Biochemist: The target is a CoA-binding domain-containing protein from Malassezia.

Target sequence: MVSPAEQHAMHQFFRARQYAVVGASADRNKFGNKVLRWYIDRHLNVTPVHPSQSSIEGHMATKTLGDVMDQAPNPYEALTGVSIITPPSVSLKLLQDAISDKRISGFWLQPGAADALVVKWISEQPTDLQKKMIYSGPCILVEGDNLARMTGRL

Starting minibinder: NYKKLTDAEMIEYLRILYEIKQQSKSPEIIALAAEIQSHIRFMDVDSQEDYKKFYELYAELQRMLS

This is the structural model for those sequences.
């Protein structure tokens, strides 16, 4: 069952004006590549985040998530939606570091990015922060088109 | 040899597993469905051992649902 807070997060995710893919990959067999290409194919403004690759799928990468917003022209008005395709321990640290960043309007943890510890940590956050989190197993490759159409982004 | 999954098949399994997690009240079923989703995400698309594990986990989930 999807909580009301997560349902809100799903319905609001595509109000963002730009996107970041943390865990992006140059390997087209990896989900970090497939999710990146999902955004690219739909002409959404997306930046791959990768610690060592300078470019993935023809898009300039940043080394950190913070760099995506730091390089944006109006990051407090044109908010960022973040897709997370990382192992759960990395996902947790990323969330703990980034949850207070008001330039981020949504976090979408792809299937496998959240384990029981991540879910517990999310459940302990204030409701306003839980309303930014998608983590129960929805995959953007499956649900993304419908959710993006609901906001008019597609 | 175990049947390899296409991208479309992987996506369809991810959809099915999400629906199972939405509809189930069993923590064990939810946990196994989540484990299968994670396995699909991380498995080597050229590894027969990884496909064997996928099919074994999915069969276990189906037994729990029956």
């Amino acid at each position: 069952m999807v909580s009301p807070a997560e349902q809100h997060a799903m319905h609001q995710f595509f109000r963002a004006r730009q996107y970041a893919v943390v865990g992006a990959s140059a390997d087209r067999n990896k989900f970090g590549n497939k999710v990146l290409r999902w955004y690219i194919d739909r002409h959404l403004n997306v930046t791959p985040v990768h610690p060592s690759q300078s470019s993935i799928e023809g898009h300039m990468a940043t080394k950190t998530l913070g760099d995506v917003m730091d390089q944006a022209p109006n990051p407090y008005e044109a908010l960022t939606g973040v897709s997370i395709i990382t192992p759960p321990s990395v996902s947790l640290k990323l969330l703990q570091d980034a949850i207070s960043d008001k330039r981020i309007s949504g976090f979408w943890l792809q299937p496998g990015a959240a384990d029981a510890l991540v879910v517990k940590w999310i459940s302990e956050q204030p409701t306003d922060l839980q309303k930014k989190m998608i983590y129960s197993g929805p995959c953007i490759l499956v649900e993304g088109d419908n959710l993006a159409r609901m906001t008019g982004r597609l | 040899n175990y049947k390899k999954l296409t991208d479309a098949e992987m996506i369809e399994y991810l959809r099915i597993l999400y629906e199972i997690k939405q509809q189930s009240k069993s923590p064990e079923i939810i946990a196994l469905a989540a484990e299968i989703q994670s396995h699909i995400r991380f498995m080597d698309v050229d590894s027969q051992e990884d496909y064997k594990k996928f099919y074994e986990l999915y069969a276990e989930l189906q037994r729990m649902l029956s």

Every structure and binding outcome here comes from computation, not experiment.

The first step is K21M in the binder's first helix, where Lys21 hydrogen-bonds to the backbone of target Ser136. What happens?

Structural biologist: Predicted affinity increases greatly, and this becomes the template, the design that replacements are made on and compared with. Met21 only grazes target Met1 and Ser136, so its contacts don't explain the gain. Perhaps removing a charge from that edge helps.

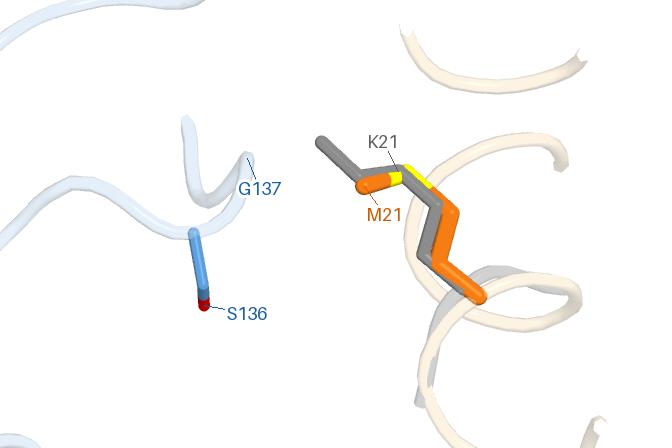
K21M beside target Ser136 and Gly137, with the old side chain gray, the new one orange and target residues blue. The close-ups each come from a single predicted structure, whose polar contacts are dashed; the description keeps to bonds found in a majority of the models.

Biochemist: What about M10R, in the same helix? Binder Met10 rests against target Phe31.

Structural biologist: It scores far below the template, with no reliable binding pose. An added positive charge may be hard to accommodate here, at least with the present neighbors.

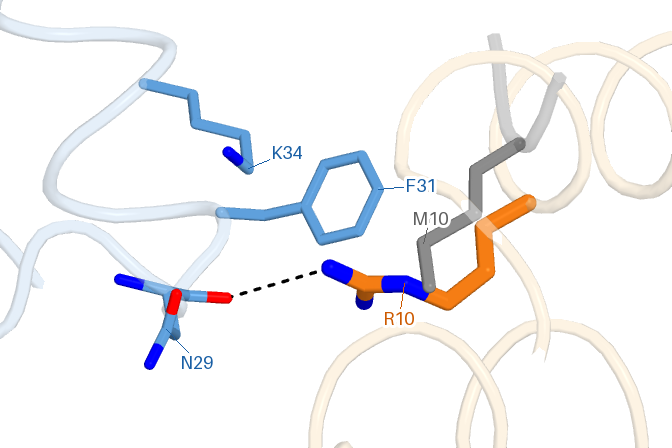
M10R near target Asn29, Phe31 and Lys34.

Biochemist: Binder Tyr18, also in the first helix, lies against target loop residues Val2, Ser136, Gly137 and Pro138. How does Y18S fare?

Structural biologist: Predicted affinity decreases sharply, and the binder's placement becomes uncertain. Serine is probably too small to cover the surface the ring occupies.

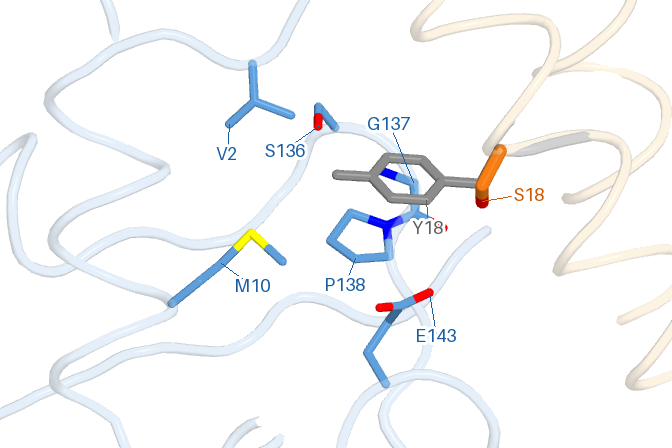
Y18S overlaid on the template's pose, by target Ser136, Gly137 and Pro138.

Biochemist: And D7L with I11V? In the binder's first helix, Asp7 forms a salt bridge with target Lys34, and Ile11 touches target Leu141.

Structural biologist: The pair is predicted to be strongly deleterious, and no convincing complex emerges. Leucine cannot form the salt bridge and valine has less reach, so either could be responsible.

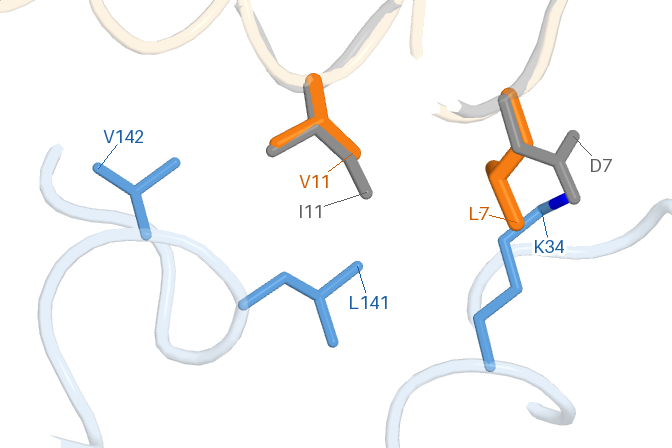
D7L and I11V overlaid on the template's pose, near target Lys34, Leu141 and Val142.

Biochemist: Next come Q22F and F42S. Binder Gln22 touches target Val2 and shares a backbone hydrogen bond with target Met1. Phe42, in the binder's second helix, meets target Gly112.

Structural biologist: Together they score far below the template, without a dependable pose. A ring might crowd the target's N-terminus, but the two effects can't be separated.

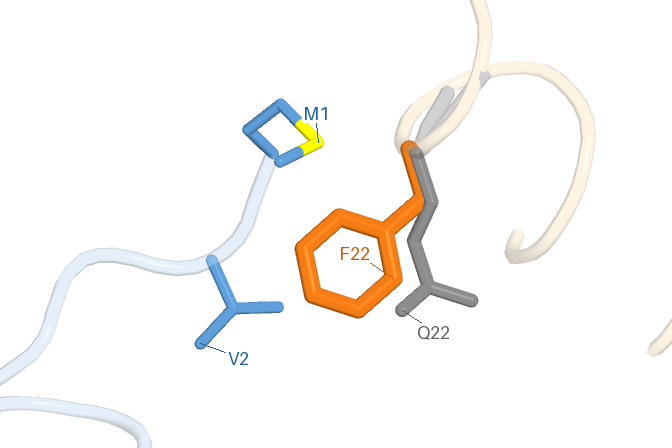
Q22F overlaid on the template's pose, beside target Met1 and Val2.

Biochemist: Back at the binder's Tyr18, over the target's Ser136 to Pro138 loop, what does Y18N do?

Structural biologist: It brings a large decrease in predicted affinity and leaves the docking unresolved. A small amide seems a poor substitute for a broad ring.

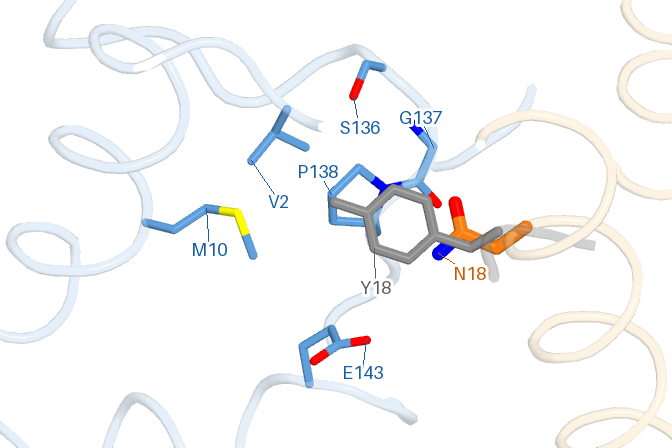
Y18N near target Val2, Ser136, Gly137 and Pro138.

Biochemist: And Y18K, against that same loop?

Structural biologist: That scores far below the template too. The binder shifts, and its Lys18 finds no stable partner. Binder Gln22 leaves target Val2, while binder Gln37 and Arg41 lose hydrogen bonds to the backbones of target Gly137 and Ile85, respectively. The tyrosine may help seat both helices.

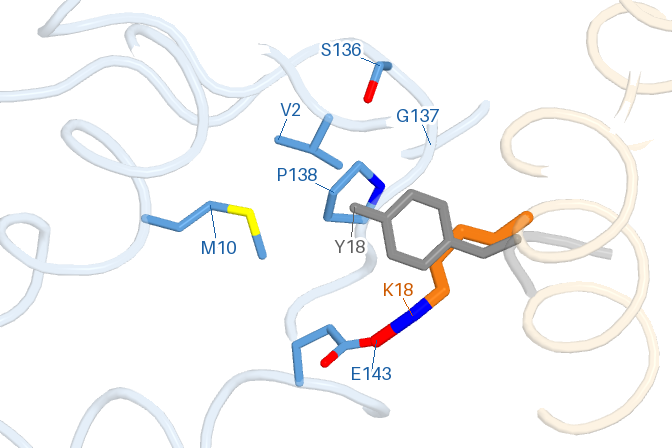
Y18K near target Ser136, Gly137, Pro138 and Glu143.

Biochemist: Arg15, in the binder's first helix, leans on target Val142. What comes of R15I?

Structural biologist: Predicted affinity decreases steeply, with no trustworthy pose to inspect. Arginine's long stem may reach the valine in a way that branched isoleucine cannot.

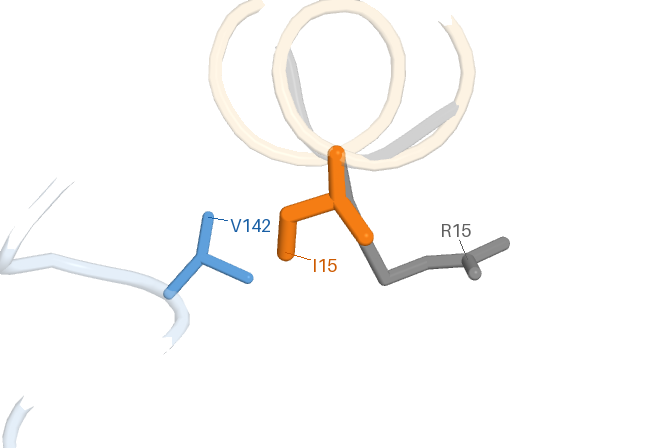
R15I overlaid on the template's pose, beside target Val142.

Biochemist: Suppose R15W comes with M21S, changing both the contact with target Val142 and the light touch on target Met1 and Ser136?

Structural biologist: This is predicted to be highly deleterious, and the binding mode is unclear. Tryptophan's bulk, the loss of methionine, or both could be the cause.

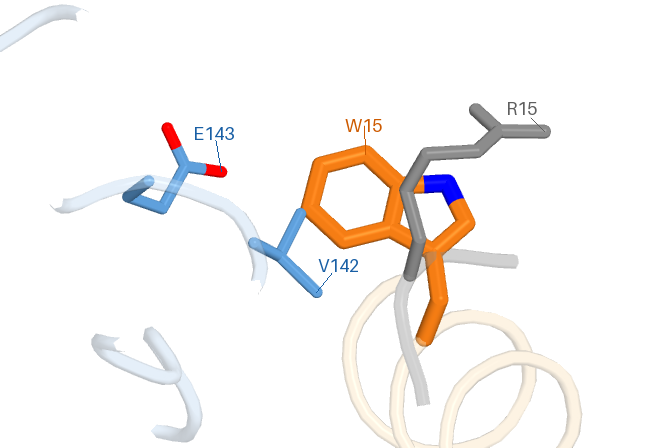
R15W beside target Val142 and Glu143.

Biochemist: The next step combines M10R with R41M. Binder Met10 touches target Phe31. Arg41, in the binder's second helix, touches target Phe31, Ile85 and Pro111 and hydrogen-bonds to Ile85's backbone.

Structural biologist: The combination scores above the template and takes its place, keeping K21M. Binder Arg10 contacts target Phe31 and hydrogen-bonds to the backbone of target Asn29, though it sits near the target's positive Lys34. Binder Met41 lies against target Phe31, Gln110 and Pro111.

Since M10R alone fares badly, R41M rescues it, perhaps by avoiding two arginines around the same ring. Without R41M alone, I can't say whether Arg10 helps or is merely tolerated.

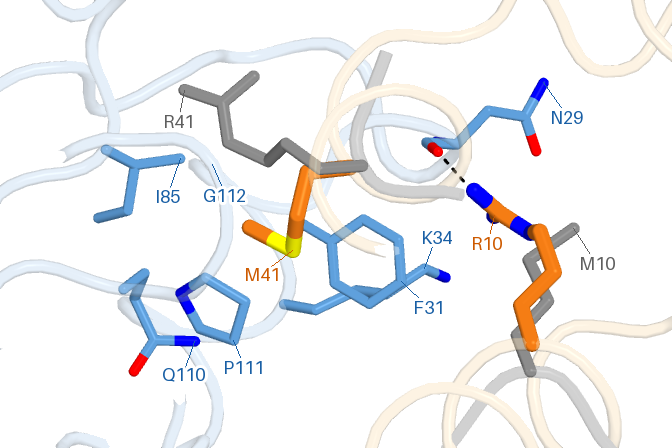
M10R and R41M among target Asn29, Phe31, Lys34, Gln110 and Pro111.

Biochemist: On this template, binder Tyr18 covers target Ser136, Gly137 and Pro138. How about Y18E?

Structural biologist: Predicted affinity decreases. Glutamate keeps Gly137 and Pro138 but not Ser136. Elsewhere, contacts from binder Arg15 to target Val142 and binder Ile40 to target Phe31 disappear, as does binder Gln37's hydrogen bond. A carboxylate probably suits this uncharged loop less than a ring does.

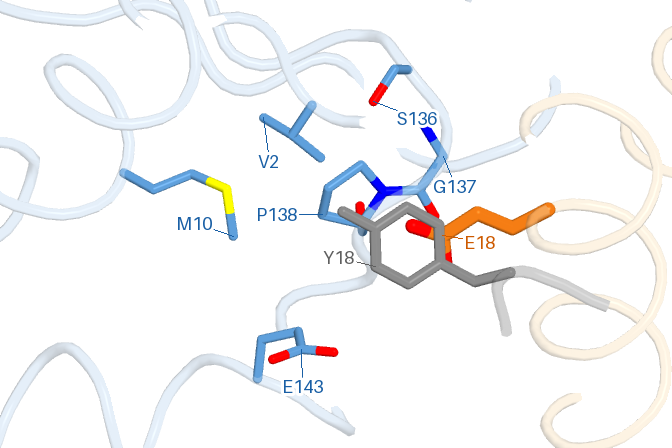
Y18E beside target Ser136, Gly137 and Pro138.

Biochemist: What does D7Q do, where binder Asp7 touches target Lys34 and pairs with its charge?

Structural biologist: It is predicted to be deleterious. Glutamine reaches target Phe31 and Lys34 but makes no salt bridge, and binder Arg10 loses its bond to target Asn29. The negative charge appears to matter more than simple contact.

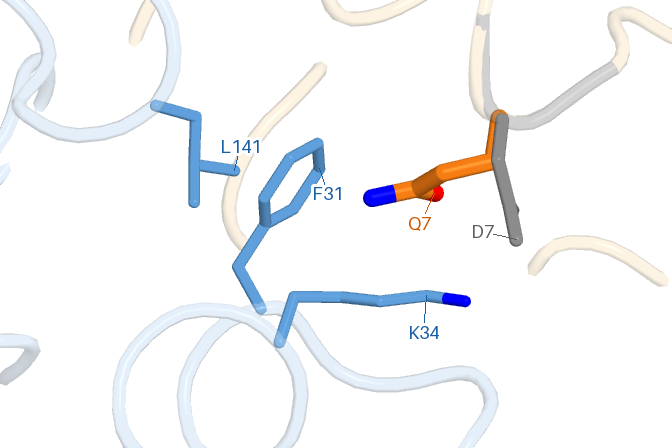
D7Q near target Phe31, Lys34 and Leu141.

Biochemist: And Y18L, where the tyrosine spans target Ser136 to Pro138?

Structural biologist: Leucine scores below the template. It retains Gly137 and Pro138 but misses Ser136, suggesting that hydrophobicity alone can't replace tyrosine's reach and flat face.

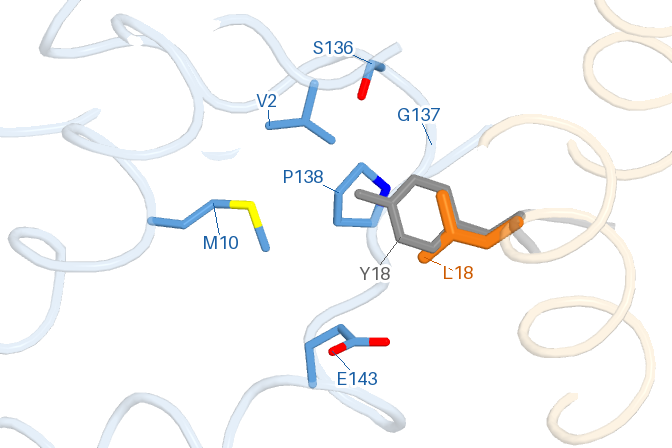
Y18L beside target Ser136, Gly137 and Pro138.

Biochemist: Binder Met41 meets target Phe31, Gln110 and Pro111. What follows from M41V?

Structural biologist: It is predicted to be about neutral, so the template keeps methionine. Valine touches only Phe31, while binder Ser38 and Phe42 pick up target Gly112 and Pro87, respectively, which may compensate.

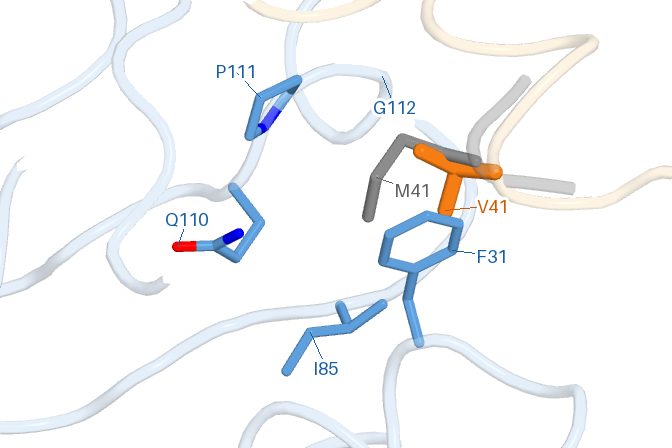
M41V near target Phe31, Gln110 and Pro111.

Biochemist: Next door, binder Phe42 rests on target loop residues Ile85, Thr86 and Gly112. How does F42N compare?

Structural biologist: Predicted affinity increases, and the replacement joins the template. Asn42 has no consistent target contact. Binder Leu14 gains target Cys139, but other contacts vanish, including binder Arg10's bond to target Asn29, so the contacts offer no clear explanation.

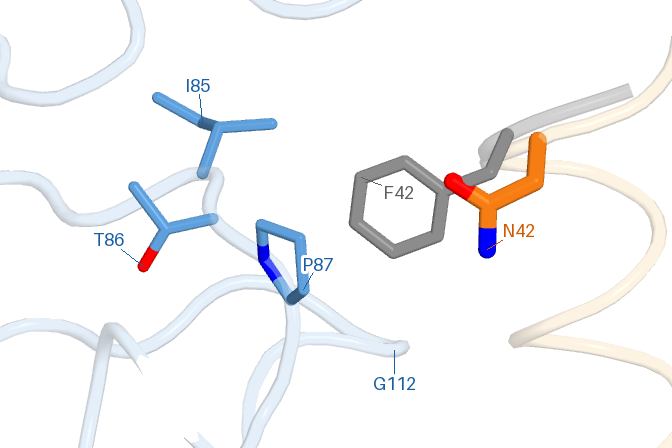
F42N near target Ile85, Thr86, Pro87 and Gly112.

Biochemist: What about Q37M with S38L, in the second helix? Binder Gln37 touches target Pro111 and hydrogen-bonds to the backbone of target Gly137, while binder Ser38 just brushes target Gly112.

Structural biologist: They score far below the template. Met37 touches Pro111 and Gly137, and Leu38 settles against Gly112, but the hydrogen bond is gone, as is binder Leu14's contact with target Cys139. Losing that bond may be costly, though leucine's bulk could also contribute.

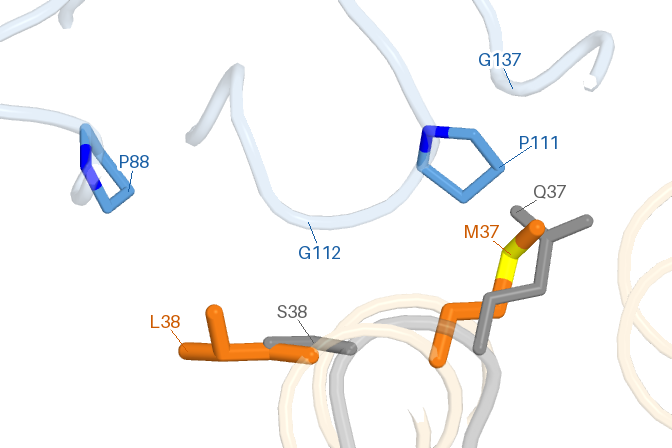
Q37M and S38L near target Pro111, Gly112 and Gly137.

Biochemist: And Q37L with I40R? That changes the same glutamine, plus binder Ile40, which contacts target Phe31.

Structural biologist: Predicted affinity decreases greatly, and no credible pose results. Leucine cannot supply the hydrogen bond, and arginine brings charge to a nonpolar contact. Either might account for it.

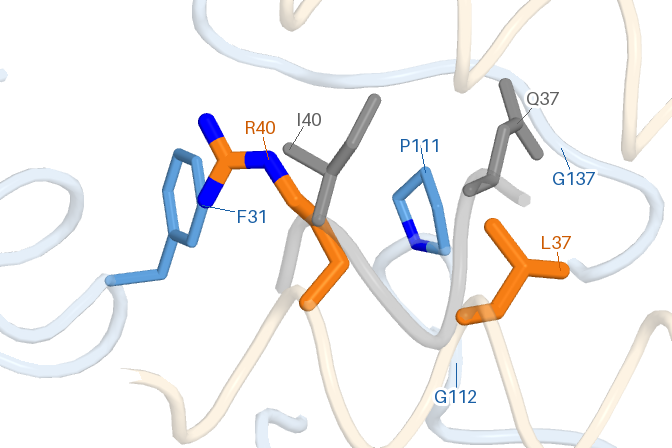
Q37L and I40R near target Phe31, Pro111 and Gly137.

Biochemist: Which design comes out best overall?

Structural biologist: The one carrying M10R, K21M, R41M and F42N. It scores far above the start, and its interface is predicted with confidence.

Final sequence: NYKKLTDAERIEYLRILYEIMQQSKSPEIIALAAEIQSHIMNMDVDSQEDYKKFYELYAELQRMLS

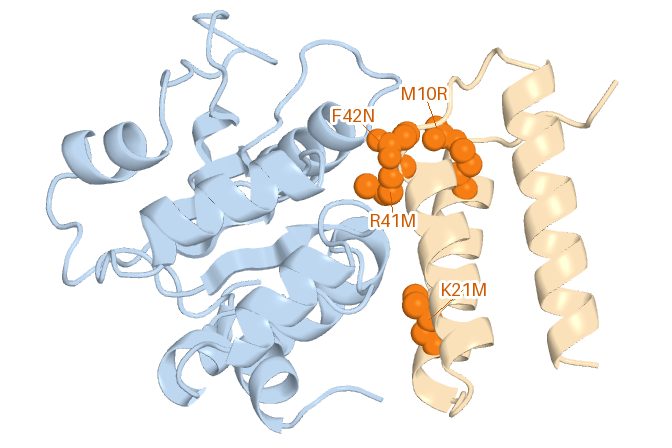
The final complex, with the target pale blue, the binder pale orange and side chains that differ from the start as orange spheres.

Biochemist: So what does this target want from a binder?

Structural biologist: The predictions favor a largely nonpolar center, with binder Leu14, Ile40 and Met41 around target Phe31, and Leu14 and Met41 also on target Pro111. Valine serves about equally at 41. Binder Ile11 and Arg15 cover target Leu141 and Val142. Tyrosine is preferred at binder position 18, across the target's Ser136 to Pro138 loop, and aspartate at 7, opposite target Lys34. Binder Gln37's bond to the target's Gly137 backbone looks worth keeping, although that evidence comes from paired replacements. At the binder's edges, methionine is favored over lysine at 21, and asparagine over phenylalanine at 42.

The predictions argue against small, charged or aliphatic substitutes for binder Tyr18, neutralizing its Asp7, putting isoleucine at 15, and having arginines at both 10 and 41.